Reshaping a minibinder for a GyrI-like protein

The starting design is a 63-residue helical minibinder that rests its second and third helices, and the loop between them, against a surface made largely of beta strands. That surface belongs to the target, a GyrI-like small molecule binding domain-containing protein from Bacteroidota.

Target sequence: MNTEKYPYIKADVSAQFKFESRGPNGAIKKMVIYKLLGTLADETLLFNLGFGDYNEMEESYNDLTVSNNEDRLKVLATVAGTVMEFTAPYEKIAIHAVGSTPSRTRLYQMGINAYREEIETHFKILGYSDDCWQEFKSGINYEAFLAIKK

Starting binder sequence: MFEELREKFEEKVDSYIESGGDSSRLYNLLDFYEETVFSKMSEEAKIALIKLISEVLDNIINQ

All structures and binding effects described here are computed predictions, not measurements.

On the binder's second helix, Asp31 and Glu35 form salt bridges with target Lys35, while Leu29 and Phe32 cover target Leu37. The binder's loop hydrogen-bonds to target Ser100 and Glu143, and its third helix runs past target Tyr128 and His96 to Thr39. Each round mutates the current lead, meaning the best design so far.

What happens with S42V+V56T? The variant is predicted to bind much more weakly than the starting design. Binder Ser42 hydrogen-bonds to target Glu143 from the loop, and valine has no hydroxyl to offer. Threonine, meanwhile, adds a hydroxyl where binder Val56 rests on target Gly38. Either could hurt, but the variant cannot be placed reliably.

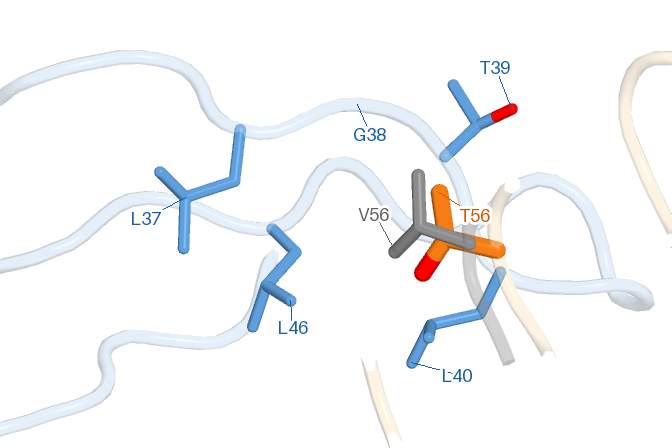
V56T overlaid on the earlier pose near target Gly38 and Leu46, with the old side chain gray, the new one orange and target residues blue. Here and below, any dashes link polar atoms that lie close in one sampled model; the discussion ignores those that don't recur across predictions.

How does D31P+K51E+N59E fare? Predicted binding is far weaker, with no dependable pose. Proline removes binder Asp31's charge beside target Lys35 and probably distorts the second helix. The glutamates replace third-helix residues that hydrogen-bond to target Tyr128 and Thr39, and a carboxylate cannot stand in as a donor.

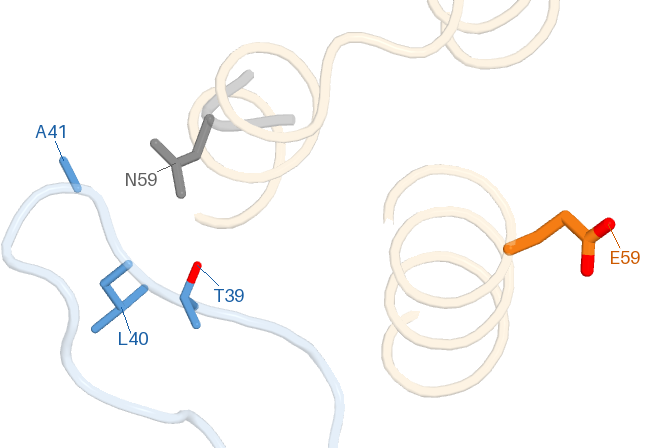
N59E overlaid on the earlier pose, beside target Thr39, Leu40 and Ala41.

What about F32I+K51R+I53F? This design is also expected to bind much more weakly. Binder Phe32 spreads across target Lys35, Leu37 and Asn48, which isoleucine may not span. Larger side chains also replace binder Lys51, bonded to target Tyr128, and binder Ile53, which grazes target Leu37. Their new contacts are too uncertain to interpret.

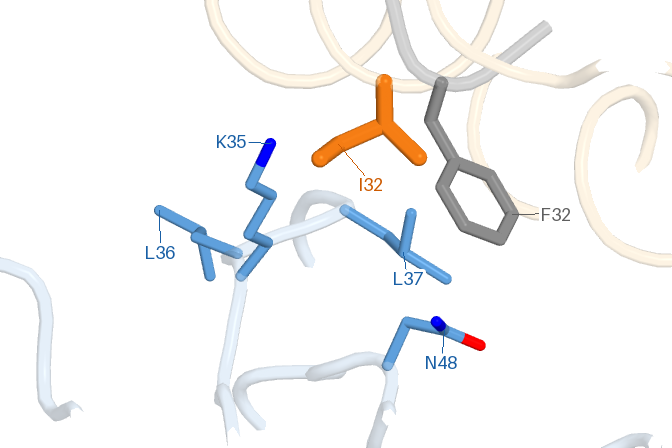
F32I with target Lys35, Leu36, Leu37 and Asn48.

What does A45G+K51I+V56I do? It is predicted to bind far more weakly. Along the third helix, it removes a methyl group resting on target Glu143, gives up the hydrogen bond to target Tyr128 and adds bulk over target Gly38. No clear binding arrangement emerges to show which change matters.

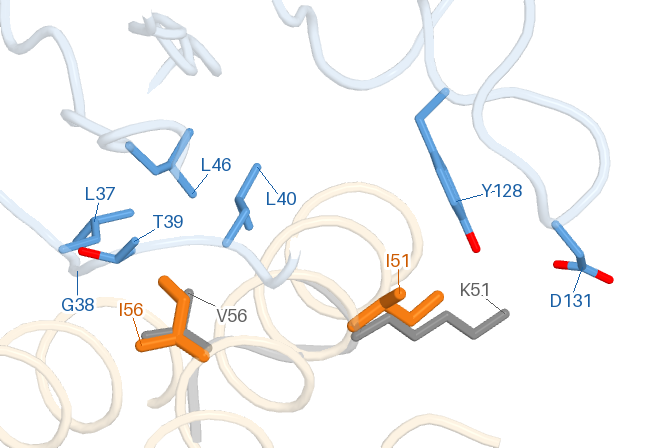
V56I and K51I with target residues including Gly38, Leu46 and Tyr128.

Where does A48L+E55W land? Modelled binding is much weaker. Binder Ala48 sits against target Tyr128, while binder Glu55 only brushes target Leu40. Both replacements are bulkier and might keep the third helix from settling, though without a trustworthy pose that is a guess.

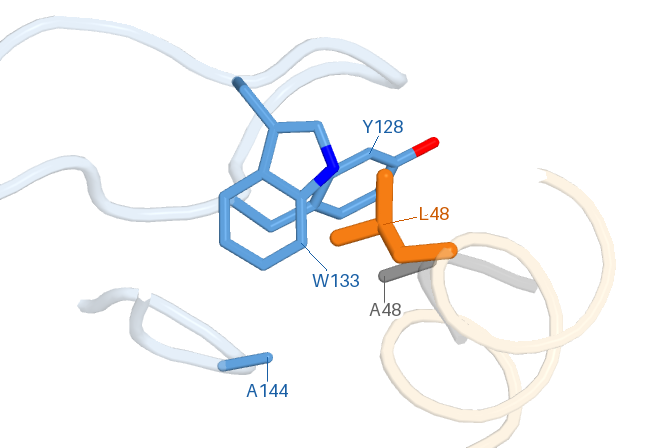
A48L overlaid on the earlier pose, near target Tyr128, Trp133 and Ala144.

What comes of N28R+F32G+L52I? The prediction is far weaker binding. Binder Arg28 gains packing on target Leu36, and binder Ile52 trades target His96 for Trp133 and Leu146. But binder Gly32 hardly reaches the patch the phenylalanine covered, and binder Glu35 loses its salt bridge. The missing ring is a plausible cause, although it is not tested alone.

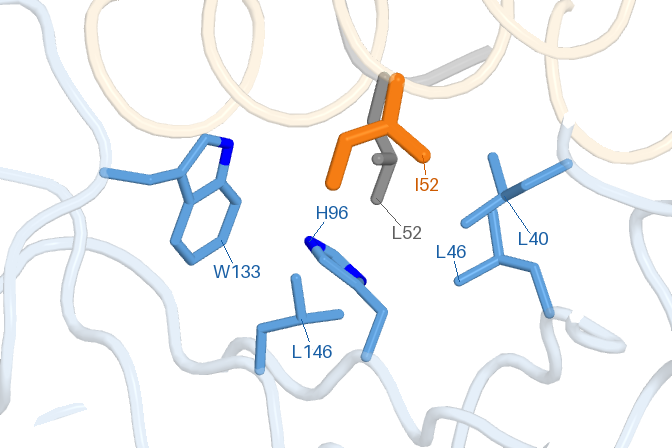
L52I among target Leu46, His96, Trp133 and Leu146.

How does L29F+E44R+N59G compare? It is predicted to bind much more weakly, and its position is unresolved. Arginine looks suitable where binder Glu44 faces acidic target Asp131 and Glu143. Any benefit could be masked, however, by a larger ring against target Leu37 or by losing the side chain that bonds to target Thr39.

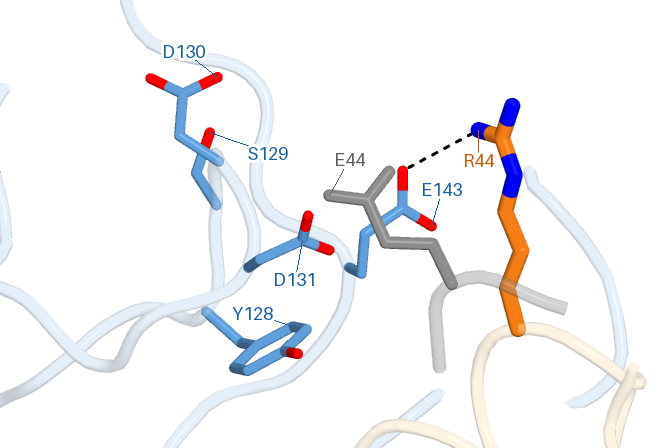
E44R near target Tyr128, Asp130, Asp131 and Glu143.

And E35K+L52I? Far weaker binding is again predicted. Binder Glu35 pairs with target Lys35, so reversing its charge may turn attraction into repulsion. Isoleucine also reshapes the side chain lying on target Leu46 and His96. There is no reliable pose to check either idea against.

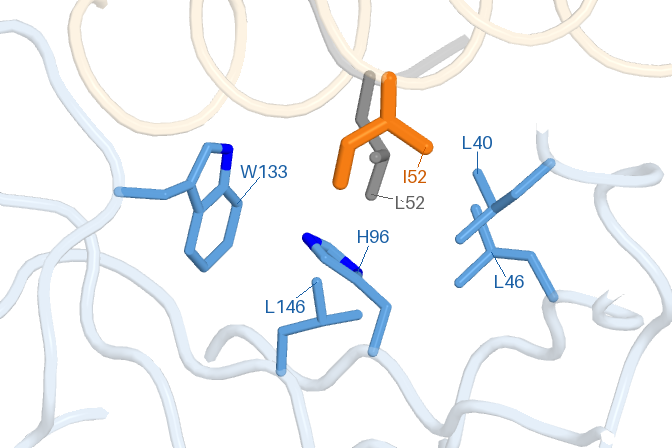
L52I with target Leu40, Leu46, His96 and Trp133.

What is the effect of L29V+K40Y+N59T? The variant is expected to bind more weakly, so the starting design remains the current lead. Binder Tyr40 reaches from the loop to target Leu64, but the shorter Val29 nearly loses target Leu37, and binder Thr59 keeps only the bond to target Thr39's backbone. The losses seem to outweigh the gain.

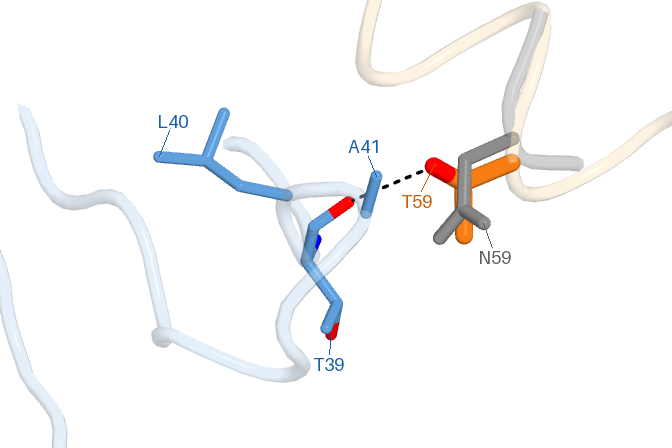
N59T beside target Thr39, Leu40 and Ala41.

What happens with E44G+A45G? This design is predicted to bind more tightly and becomes the current lead. At the start of the third helix, binder Glu44 holds a negative charge near target Asp131 and Glu143. Glycine removes that charge and hydrogen-bonds to Glu143 through its backbone, while binder Gly45 makes only light contact.

Binder Ile47 now meets target Tyr128 and binder Asn28 bonds to target Leu36's backbone, although the binder's Glu35 salt bridge and a hydrogen bond from its Asn59 drop out. Less repulsion and a closer backbone approach may explain the gain, but neither mutation can be credited separately.

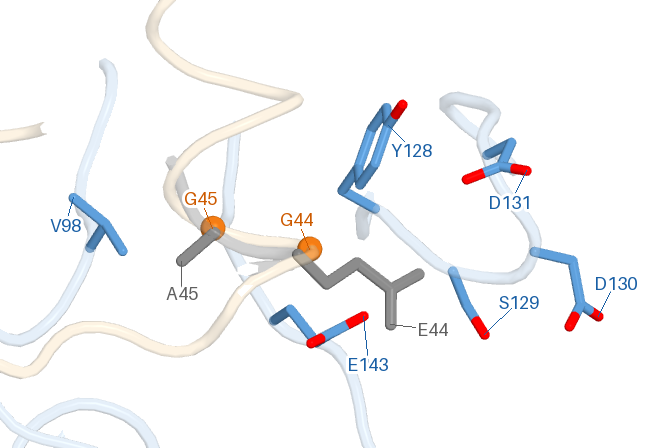
E44G and A45G with target Val98, Tyr128, Asp131 and Glu143.

How does E35W+K40N+L49S fare? Predicted binding is tighter, and all three mutations join the glycines in the current lead. Binder Glu35 no longer has a steady partner, whereas tryptophan lies on target Val98 and Ser100 and hydrogen-bonds to target Asp63, using both its broad ring and its polar NH.

Binder Asn40 keeps the backbone bond to target Ser100 that lysine makes, and binder Ser49 largely withdraws from target His96. Tryptophan looks like the main contributor, but the round does not isolate it.

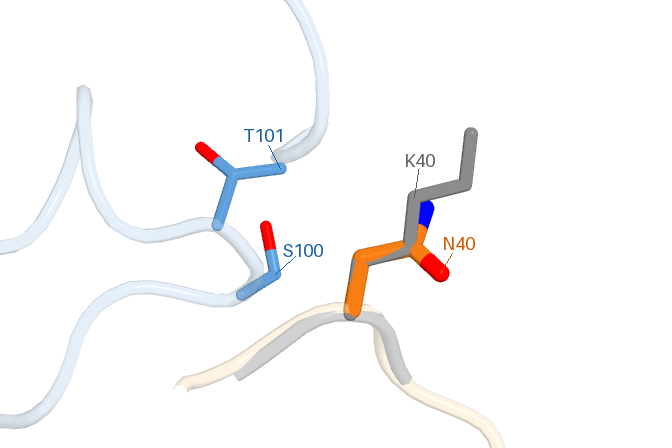
K40N beside target Ser100 and Thr101.

What does E34Q+V56I do? Predicted binding stays about the same, so neither mutation is kept. Binder position 34 has no lasting target contact either way. Binder Ile56 extends beyond target Gly38 to Thr39, Leu40 and Leu46, but binder Asn59 loses a hydrogen bond to Thr39.

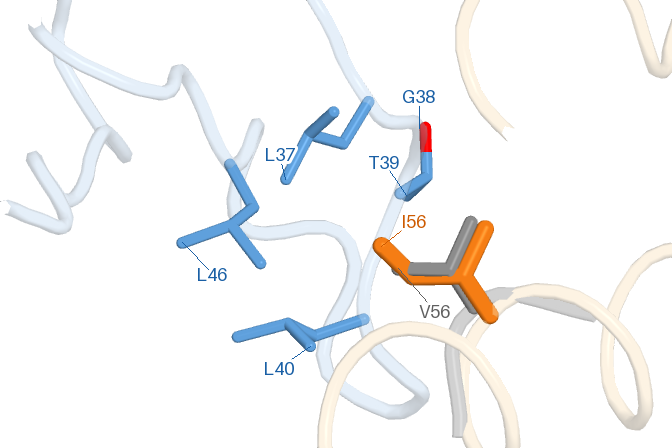
V56I against target Gly38, Thr39, Leu40 and Leu46.

What about A48G+V56I? It is expected to bind about as tightly as the current lead, which stays. Binder Gly48 gives up most of alanine's contact with target Tyr128 and Trp133, while binder Ile56 adds target Leu37 and Leu46. Hydrogen bonds appear at target His96 and Asp131 and one disappears at Thr39, so gains and losses may cancel.

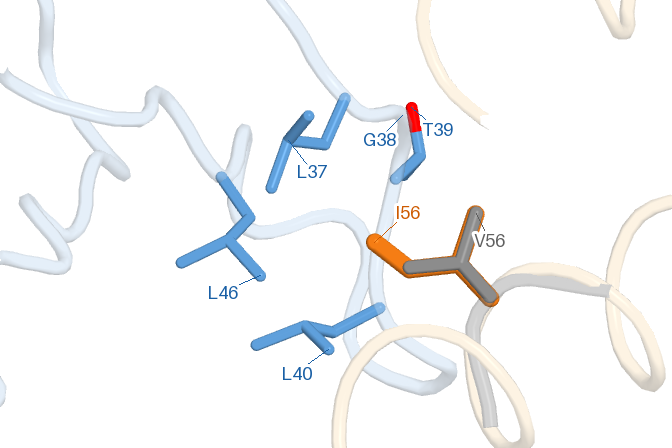
V56I near target Leu37, Gly38 and Leu46.

Where does L29I+V56I land? Modelled binding is essentially unchanged, and the pair is set aside. Binder Ile29 only skims target Leu37, which leucine covers, though neighboring binder Asn28 picks up packing there. Binder Ile56 again touches more of the target than valine without an evident payoff.

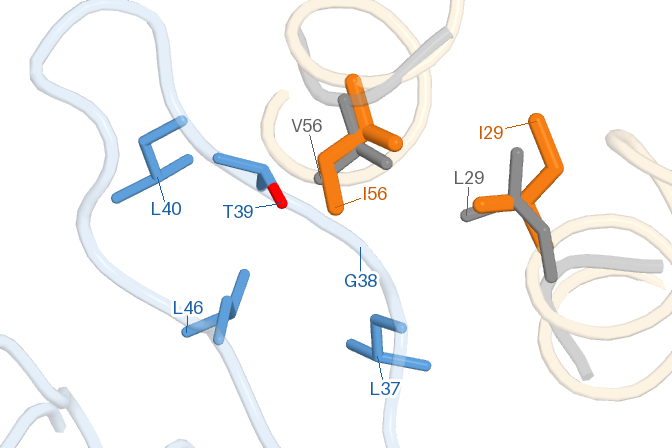
V56I and L29I with target Leu37, Gly38 and Leu46.

And the combination L29I+A48G+V56I? It too is predicted to bind about as tightly, leaving the current lead in place. Contact thins at binder positions 29 and 48 and broadens at 56. Binder Asp31 also loses its salt bridge to target Lys35, suggesting that this pairing is dispensable in this setting.

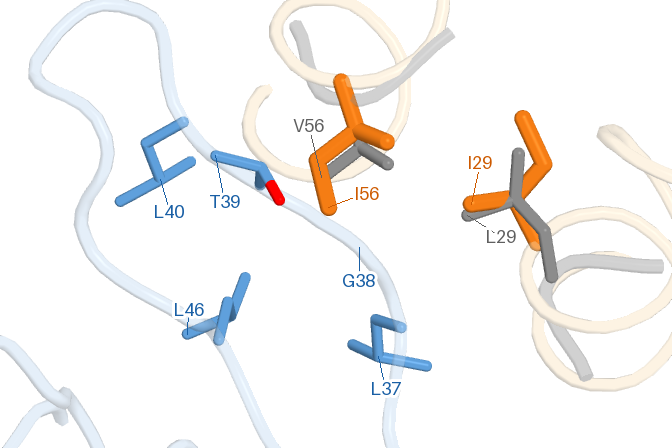
V56I and L29I with target Leu37, Gly38, Leu40 and Leu46.

What comes of D31E+N40I? The variant is predicted to bind more weakly. Binder Glu31 preserves the salt bridge, which points suspicion at the loop. There, binder Ile40 leans on target Val98 and gives up the backbone bond to target Ser100. Binder Met41 leaves Val98 and binder Gly44 loses its bond to target Glu143, as though the loop has shifted.

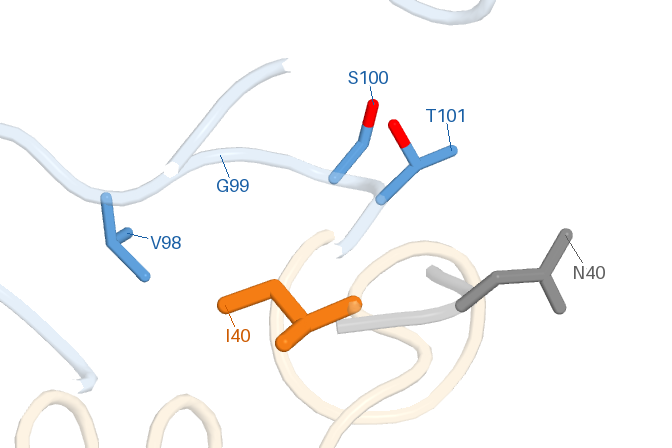
N40I beside target Val98, Gly99, Ser100 and Thr101.

How does R6K+N40K+L52F compare? Computed binding is far weaker. Binder position 6 makes no steady target contact, Lys40 retains the binder's backbone bond to target Ser100, and binder Phe52 adds target Leu46 to His96 and Trp133. Binder Ala48 loses target Trp133, perhaps through crowding by the new ring, but the contacts do not explain so large a drop.

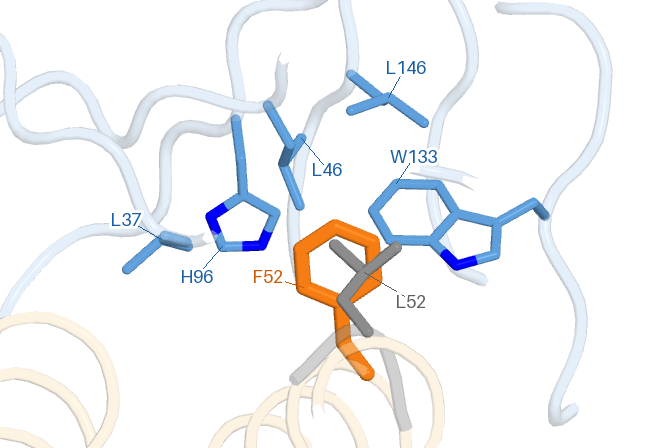
L52F among target Leu46, His96, Trp133 and Leu146.

What is the effect of A48E+I53R? It is predicted to bind much more weakly. Binder Glu48 hydrogen-bonds to target His96 but sits among target Tyr128, Trp133 and Ala144, where burying a charge is probably costly. Binder Arg53 finds no stable partner where isoleucine grazed target Leu37. The binder also loses Lys51's bond to target Tyr128 and Leu52's packing on target Trp133.

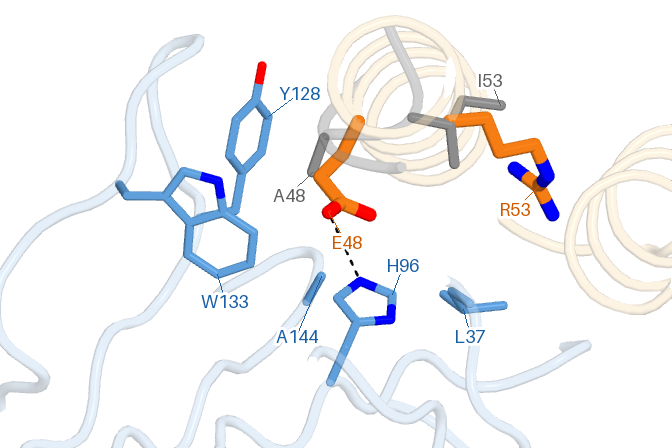
A48E and I53R with target Leu37, His96, Tyr128 and Trp133.

The best design overall carries E35W+K40N+E44G+A45G+L49S and is predicted to bind far more tightly than the start, with a confidently modelled interface.

Final binder sequence: MFEELREKFEEKVDSYIESGGDSSRLYNLLDFYEWTVFSNMSEGGKIASIKLISEVLDNIINQ

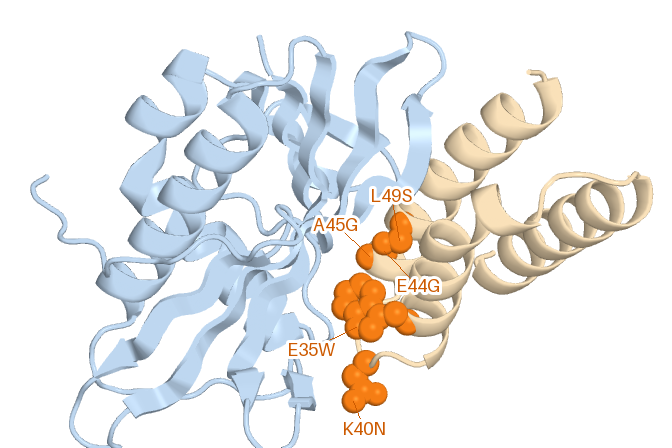
The final complex, with the target pale blue, the binder pale orange and side chains that differ from the start as orange spheres.

For this target, the predictions favor a second helix with broad hydrophobic side chains: binder Leu29 and Phe32 over target Leu37, and binder Trp35 reaching target Val98, Ser100 and Asp63. They favor a loop whose backbone at positions 40 and 41 pairs with target Ser100, followed by binder Ser42 and a small, uncharged residue 44 bonding to target Glu143.

Along the third helix, the preferred pattern is a small residue at 48 and leucine at 52 against the target's aromatic patch of His96, Tyr128 and Trp133. Binder Lys51 and Asn59 supply hydrogen bonds to target Tyr128 and Thr39, and valine or isoleucine serves at binder position 56.

The predictions argue against bulk or charge at binder position 48, a ring at 52, losing the ring at 32, an acid at 44, and disturbing the loop's backbone bonds. Because every round combines mutations, these preferences remain inferences about the individual positions.